The target was the acetyltransferase (GNAT) domain-containing protein of Chitinimonas taiwanensis, possibly a single domain of it.

Target sequence: MFASPMSLTLARFTPADLAAARSLTLAALHSTAYLSPGEIDALLEHCCANYAQCMAEGDAHLFLKCLQGDEMVGLMLVKAYWNLAELYIRPASQGSGAGQALLAQALLQCRTRSPRGHLRANASRNAEGFYRRHGFVDFPLAQSLPYGCVPLVYPFD

Starting nanobody, numbered sequentially like the target: QVQLVETGGGLVQPGGSLRLSCAASGFGAIIFLMGWARQVPGKGLEWVSYIFGGSPPVYQDSVKGRFTISRDNAKSTVYLQMNSLKPEDTAVYYCATWYFVGEVWTVKESWGQGTQVTVSS

All structures and effects on binding were computed, and none was measured.

The first variant was G54D+E109Q. Binder G54, in CDR2, had grazed target Y154, and binder E109, in CDR3, had grazed target P5 and M6. The variant was predicted to outperform the starting design and became the reference. D54 lay near target R111 and Y154, Q109 brushed target F2 through P5, and binder W105 lost contact with target R12. An acid beside an arginine may have helped, but neither edit was tested alone.

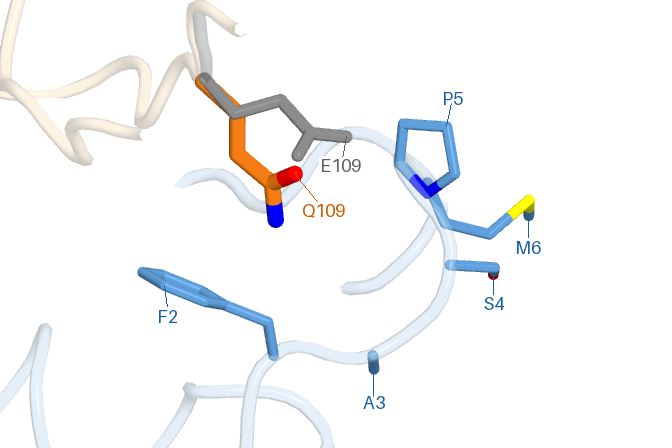
E109Q beside target F2, A3, S4, P5 and M6, with the old side chain gray, the new one orange and target residues blue. Throughout, dashed lines are the polar contacts of just the one model drawn; the text goes by what most predictions agree on, which may be fewer bonds.

In F32I+W98Y, binder F32 (CDR1) had rested on the target helix at Q100, A101 and A104, and binder W98 (CDR3) on target M1, F2 and G97. Modelled binding held about steady, and the reference was kept. I32 reached the same three residues, Y98 retained only G97, and binder L33 picked up target Q100. Both positions seemed to tolerate smaller side chains, although opposing effects could have cancelled.

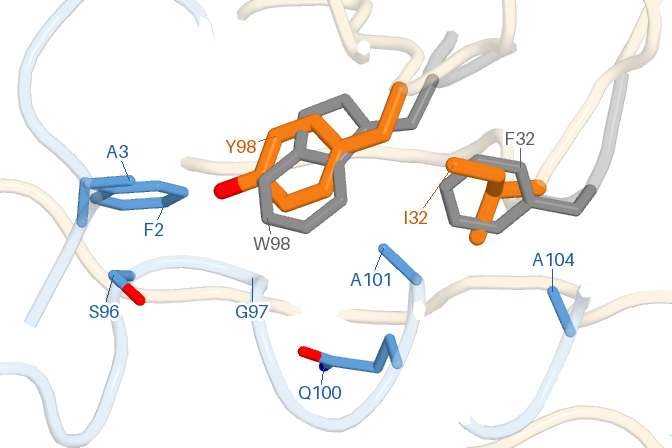
W98Y and F32I with target F2, A3, S96, G97, Q100, A101 and A104.

P56S+W105R altered binder P56 (CDR2), which had no consistent target contact, and binder W105 (CDR3), which had formed a backbone hydrogen bond with target strand residue L10 and covered L10 and L64. The pair sharply decreased predicted affinity. The nanobody could not be placed reliably. Arginine would be expected to suit two leucines poorly, but its effect was not separable from that of P56S.

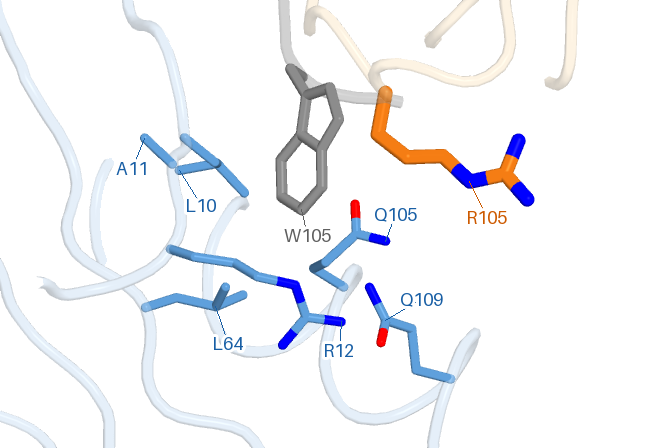
W105R laid onto the earlier pose, with target L10, A11, R12, L64, Q105 and Q109.

P56S alone, at a binder position without a stable target contact, was expected to weaken binding severely. Again no dependable binding mode emerged, so the preceding loss did not require W105R. Contacts offered no explanation; the rigid proline may have held CDR2 in shape.

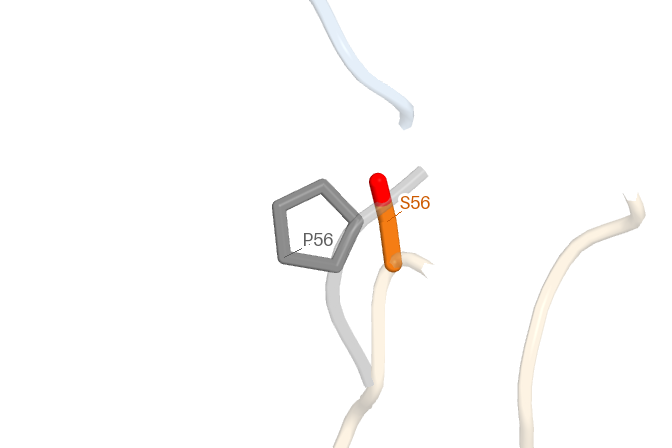
P56S laid onto the earlier pose, with no target residue close enough to be drawn.

P56S+F100S combined that edit with replacement of binder F100 (CDR3), which had contacted target L10, A101, A104, Q105 and L108. The reference remained by far the better predicted binder, and the variant's placement was uncertain. Serine could hardly cover this largely nonpolar patch, but P56S was sufficient for such a loss, so little was learned about F100.

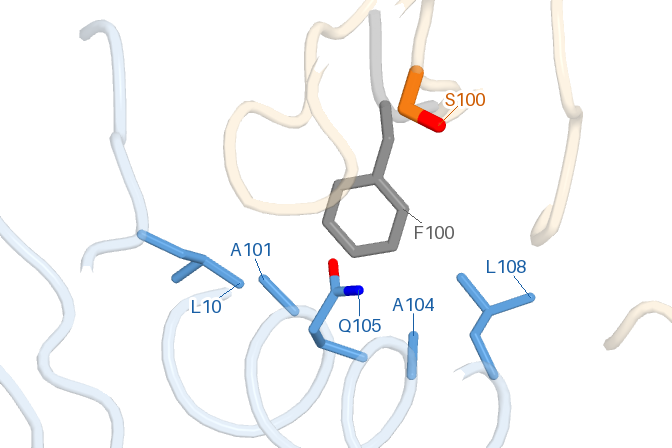
F100S laid onto the earlier pose, with target L10, A101, A104, Q105 and L108.

F32Y added a hydroxyl to the binder ring lying on target Q100, A101 and A104. Computed binding rose, and this variant became the reference. Y32 kept the same partners, and binder framework residue L45 gained contact with target F2. The local contacts did not explain the improvement.

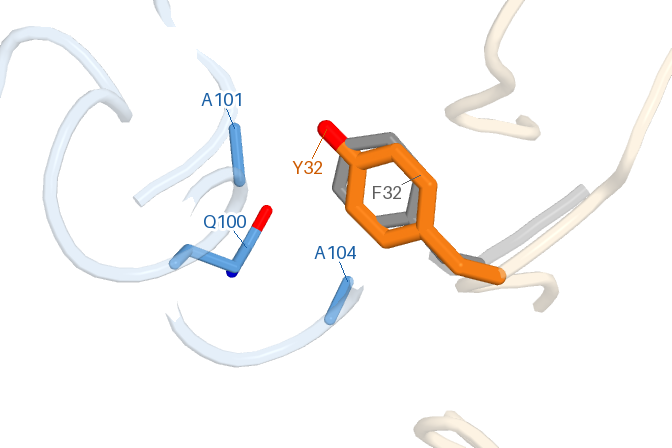
F32Y against target Q100, A101 and A104.

In F52L+D54G, binder F52 (CDR2) had nestled among target Q100, L103, A104, L107 and H134, while binder D54 had by then formed a salt bridge with target R111. Predicted affinity was essentially unaltered, and the reference stood. L52 no longer reached A104 or L107, and G54 only skimmed target Y154. However, binder Y50 gained hydrogen bonds to target Q100 and H134, and binder P56 met target G135, which may have offset the losses.

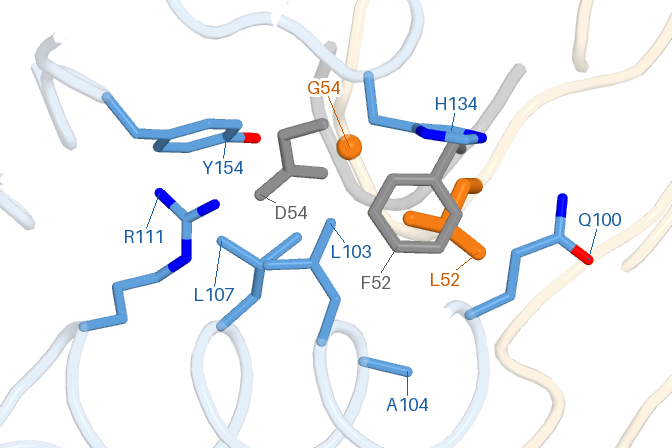
F52L and D54G with target Q100, L103, A104, L107, R111, H134 and Y154.

W105Y replaced the binder tryptophan that was backbone-bonded to target L10 and lay against target L10, L64 and Q105. It was expected to weaken binding and was not retained. Y105 kept the backbone bond and added a hydrogen bond to target Q109, but lost L64; elsewhere, binder Q109 settled against target P5. The new polar contact apparently could not replace the indole's broader nonpolar coverage.

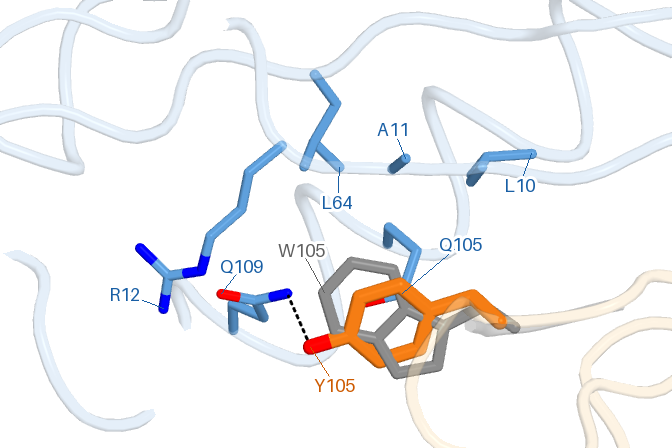
W105Y with target L10, A11, R12, L64, Q105 and Q109.

V107R changed a binder CDR3 residue that met target L8 through both side-chain contact and a backbone hydrogen bond. The reference stayed the better predicted binder. R107 preserved both interactions and bonded to the backbone of target S96, while binder W105 gained target Q109. The contacts did not account for the decline, though a long, charged side chain may fit poorly beside L8.

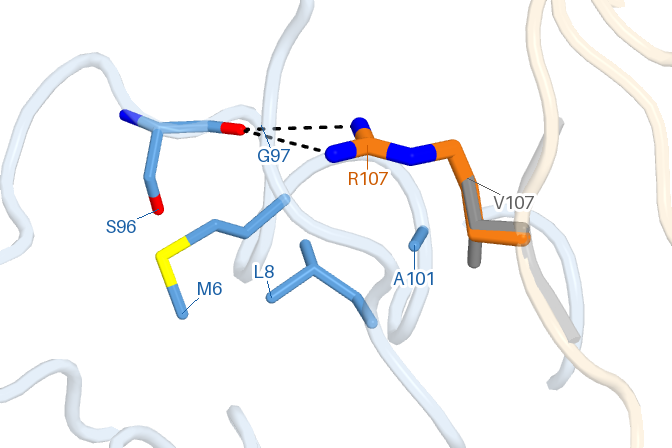
V107R with target M6, L8, S96, G97 and A101.

F52H+W105H replaced two binder aromatics, one lying among target Q100, L103, A104, L107 and H134, the other on target L10, L64 and Q105. Modelled binding dropped steeply, and the pair was discarded. H52 bonded to the Q100 backbone but lost L107, and H105 kept only its backbone bond to L10. Binder Y50 and S55 gained contacts with target H134, while S55 lost its hydrogen bond to target Y154. Smaller, more polar rings probably covered the leucines poorly, although neither edit was isolated.

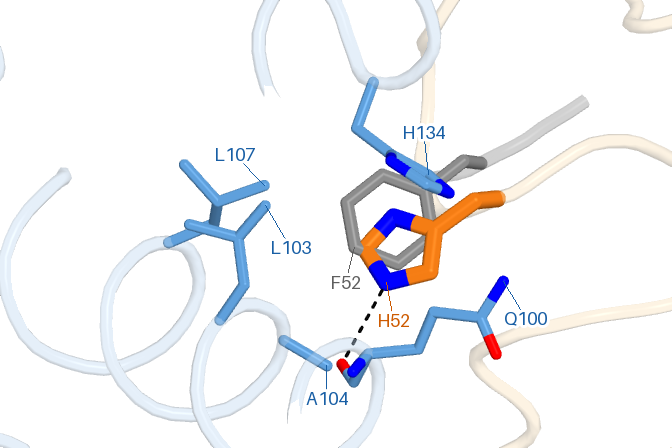
F52H with target Q100, L103, A104, L107 and H134.

V107F enlarged the binder residue paired with target L8. It greatly decreased predicted affinity and was rejected. F107 touched target L8 and A101, but the backbone bond disappeared. Despite a few gains elsewhere, binder W47 and Y50 lost target M1, and the salt bridge from binder D54 to target R111 broke. Taken with V107R, this suggested that a compact side chain best suited the strand pairing.

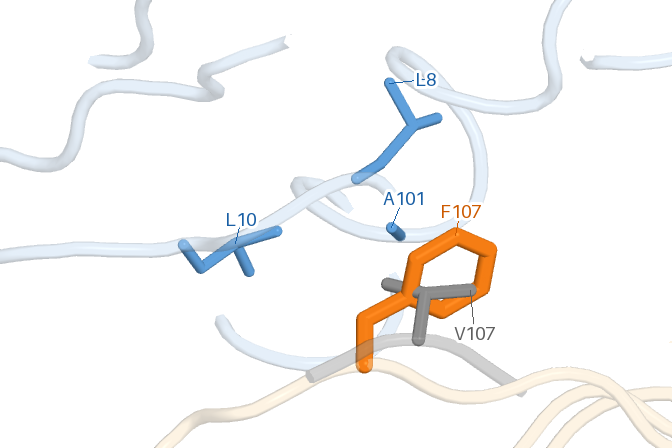
V107F with target L8, L10 and A101.

F100A removed the binder ring spanning target L10, A101, A104, Q105 and L108. It was expected to weaken binding greatly and was not adopted. A100 made no lasting contact, and the nanobody shifted. Binder I30, Y32 and A37 lost target L108, A101 and F2, respectively, while binder Y50 and W98 gained target H134 and L8. The ring appeared to anchor the binder between the target's strand and helix.

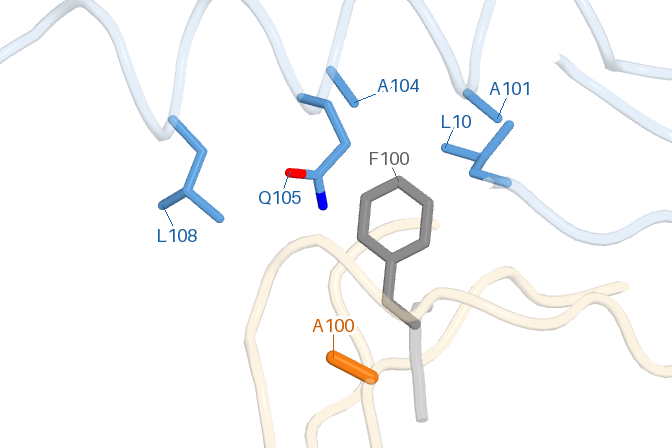
F100A with target L10, A101, A104, Q105 and L108.

F52M put a flexible chain in place of the binder ring contacting target Q100, L103, A104, L107 and H134. The reference was predicted to remain the stronger binder. M52 lost A104 and L107, although binder S55 and P56 gained target H134 and G135. Methionine probably filled the site less well, but leucine had lost the same contacts without a net penalty alongside D54G, so those losses were an incomplete explanation.

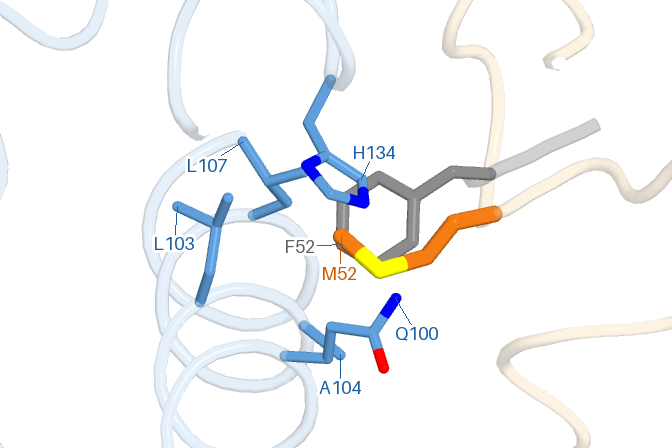
F52M with target Q100, L103, A104, L107 and H134.

F52W placed a larger ring among the same five target residues. Computed binding fell sharply, and phenylalanine was retained. W52 kept target L103, A104, L107 and H134, losing only Q100. That change seemed small for so large a decline; the indole may have been too bulky.

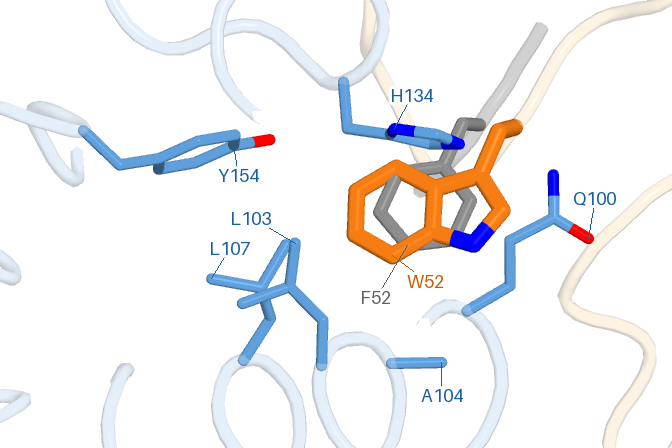
F52W with target Q100, L103, A104, L107, H134 and Y154.

W98N replaced a binder tryptophan that, in the reference, lay against target A3 and G97. The edit increased predicted affinity and was carried forward. N98 hydrogen-bonded to target Q100, binder Y50 gained a bond to the target R133 backbone, and the backbone of binder D54 bonded to target Y154. A small amide probably suited the neighbouring glutamine better than a large ring and may have let CDR2 settle.

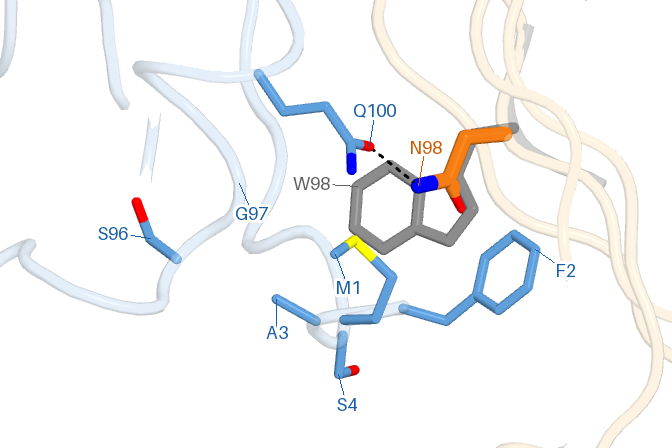
W98N with target M1, F2, A3, S4, S96, G97 and Q100.

The best design overall was F32Y+G54D+W98N+E109Q, which had a confidently modelled interface and was predicted to bind far better than the starting nanobody.

Final sequence: QVQLVETGGGLVQPGGSLRLSCAASGFGAIIYLMGWARQVPGKGLEWVSYIFGDSPPVYQDSVKGRFTISRDNAKSTVYLQMNSLKPEDTAVYYCATNYFVGEVWTVKQSWGQGTQVTVSS

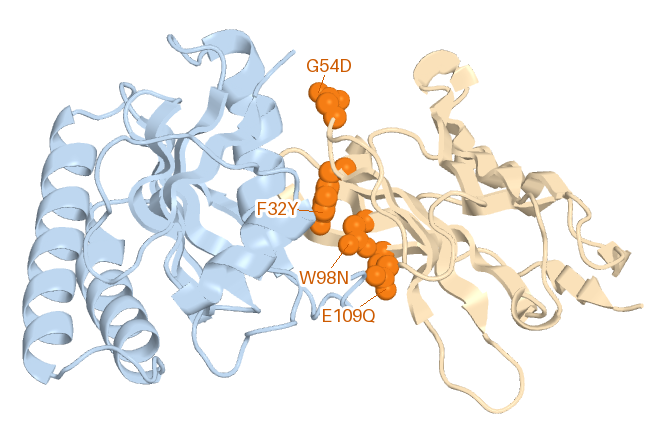
The final complex, with the target pale blue, the binder pale orange and side chains differing from the start shown as orange spheres.

The predictions favored a binder built on three hydrophobic side chains: F100 between target L10 and the helix bearing A104 and L108, W105 over target L10 and L64, and F52 beside target L103, L107 and H134. Binder W105 and a compact V107 also paired their backbones with target L10 and L8. Around this core, they favored binder Y32 on the helix, a small polar N98 facing target Q100, and proline at binder position 56. Binder D54 near target R111 and binder Q109 near the target's N-terminus were supported only as a pair. Within the binder, the predictions argued against shrinking F100 or W105, enlarging V107, putting methionine or tryptophan at 52, and replacing P56 with serine. Added hydrogen bonds generally did not make up for lost nonpolar coverage in the core.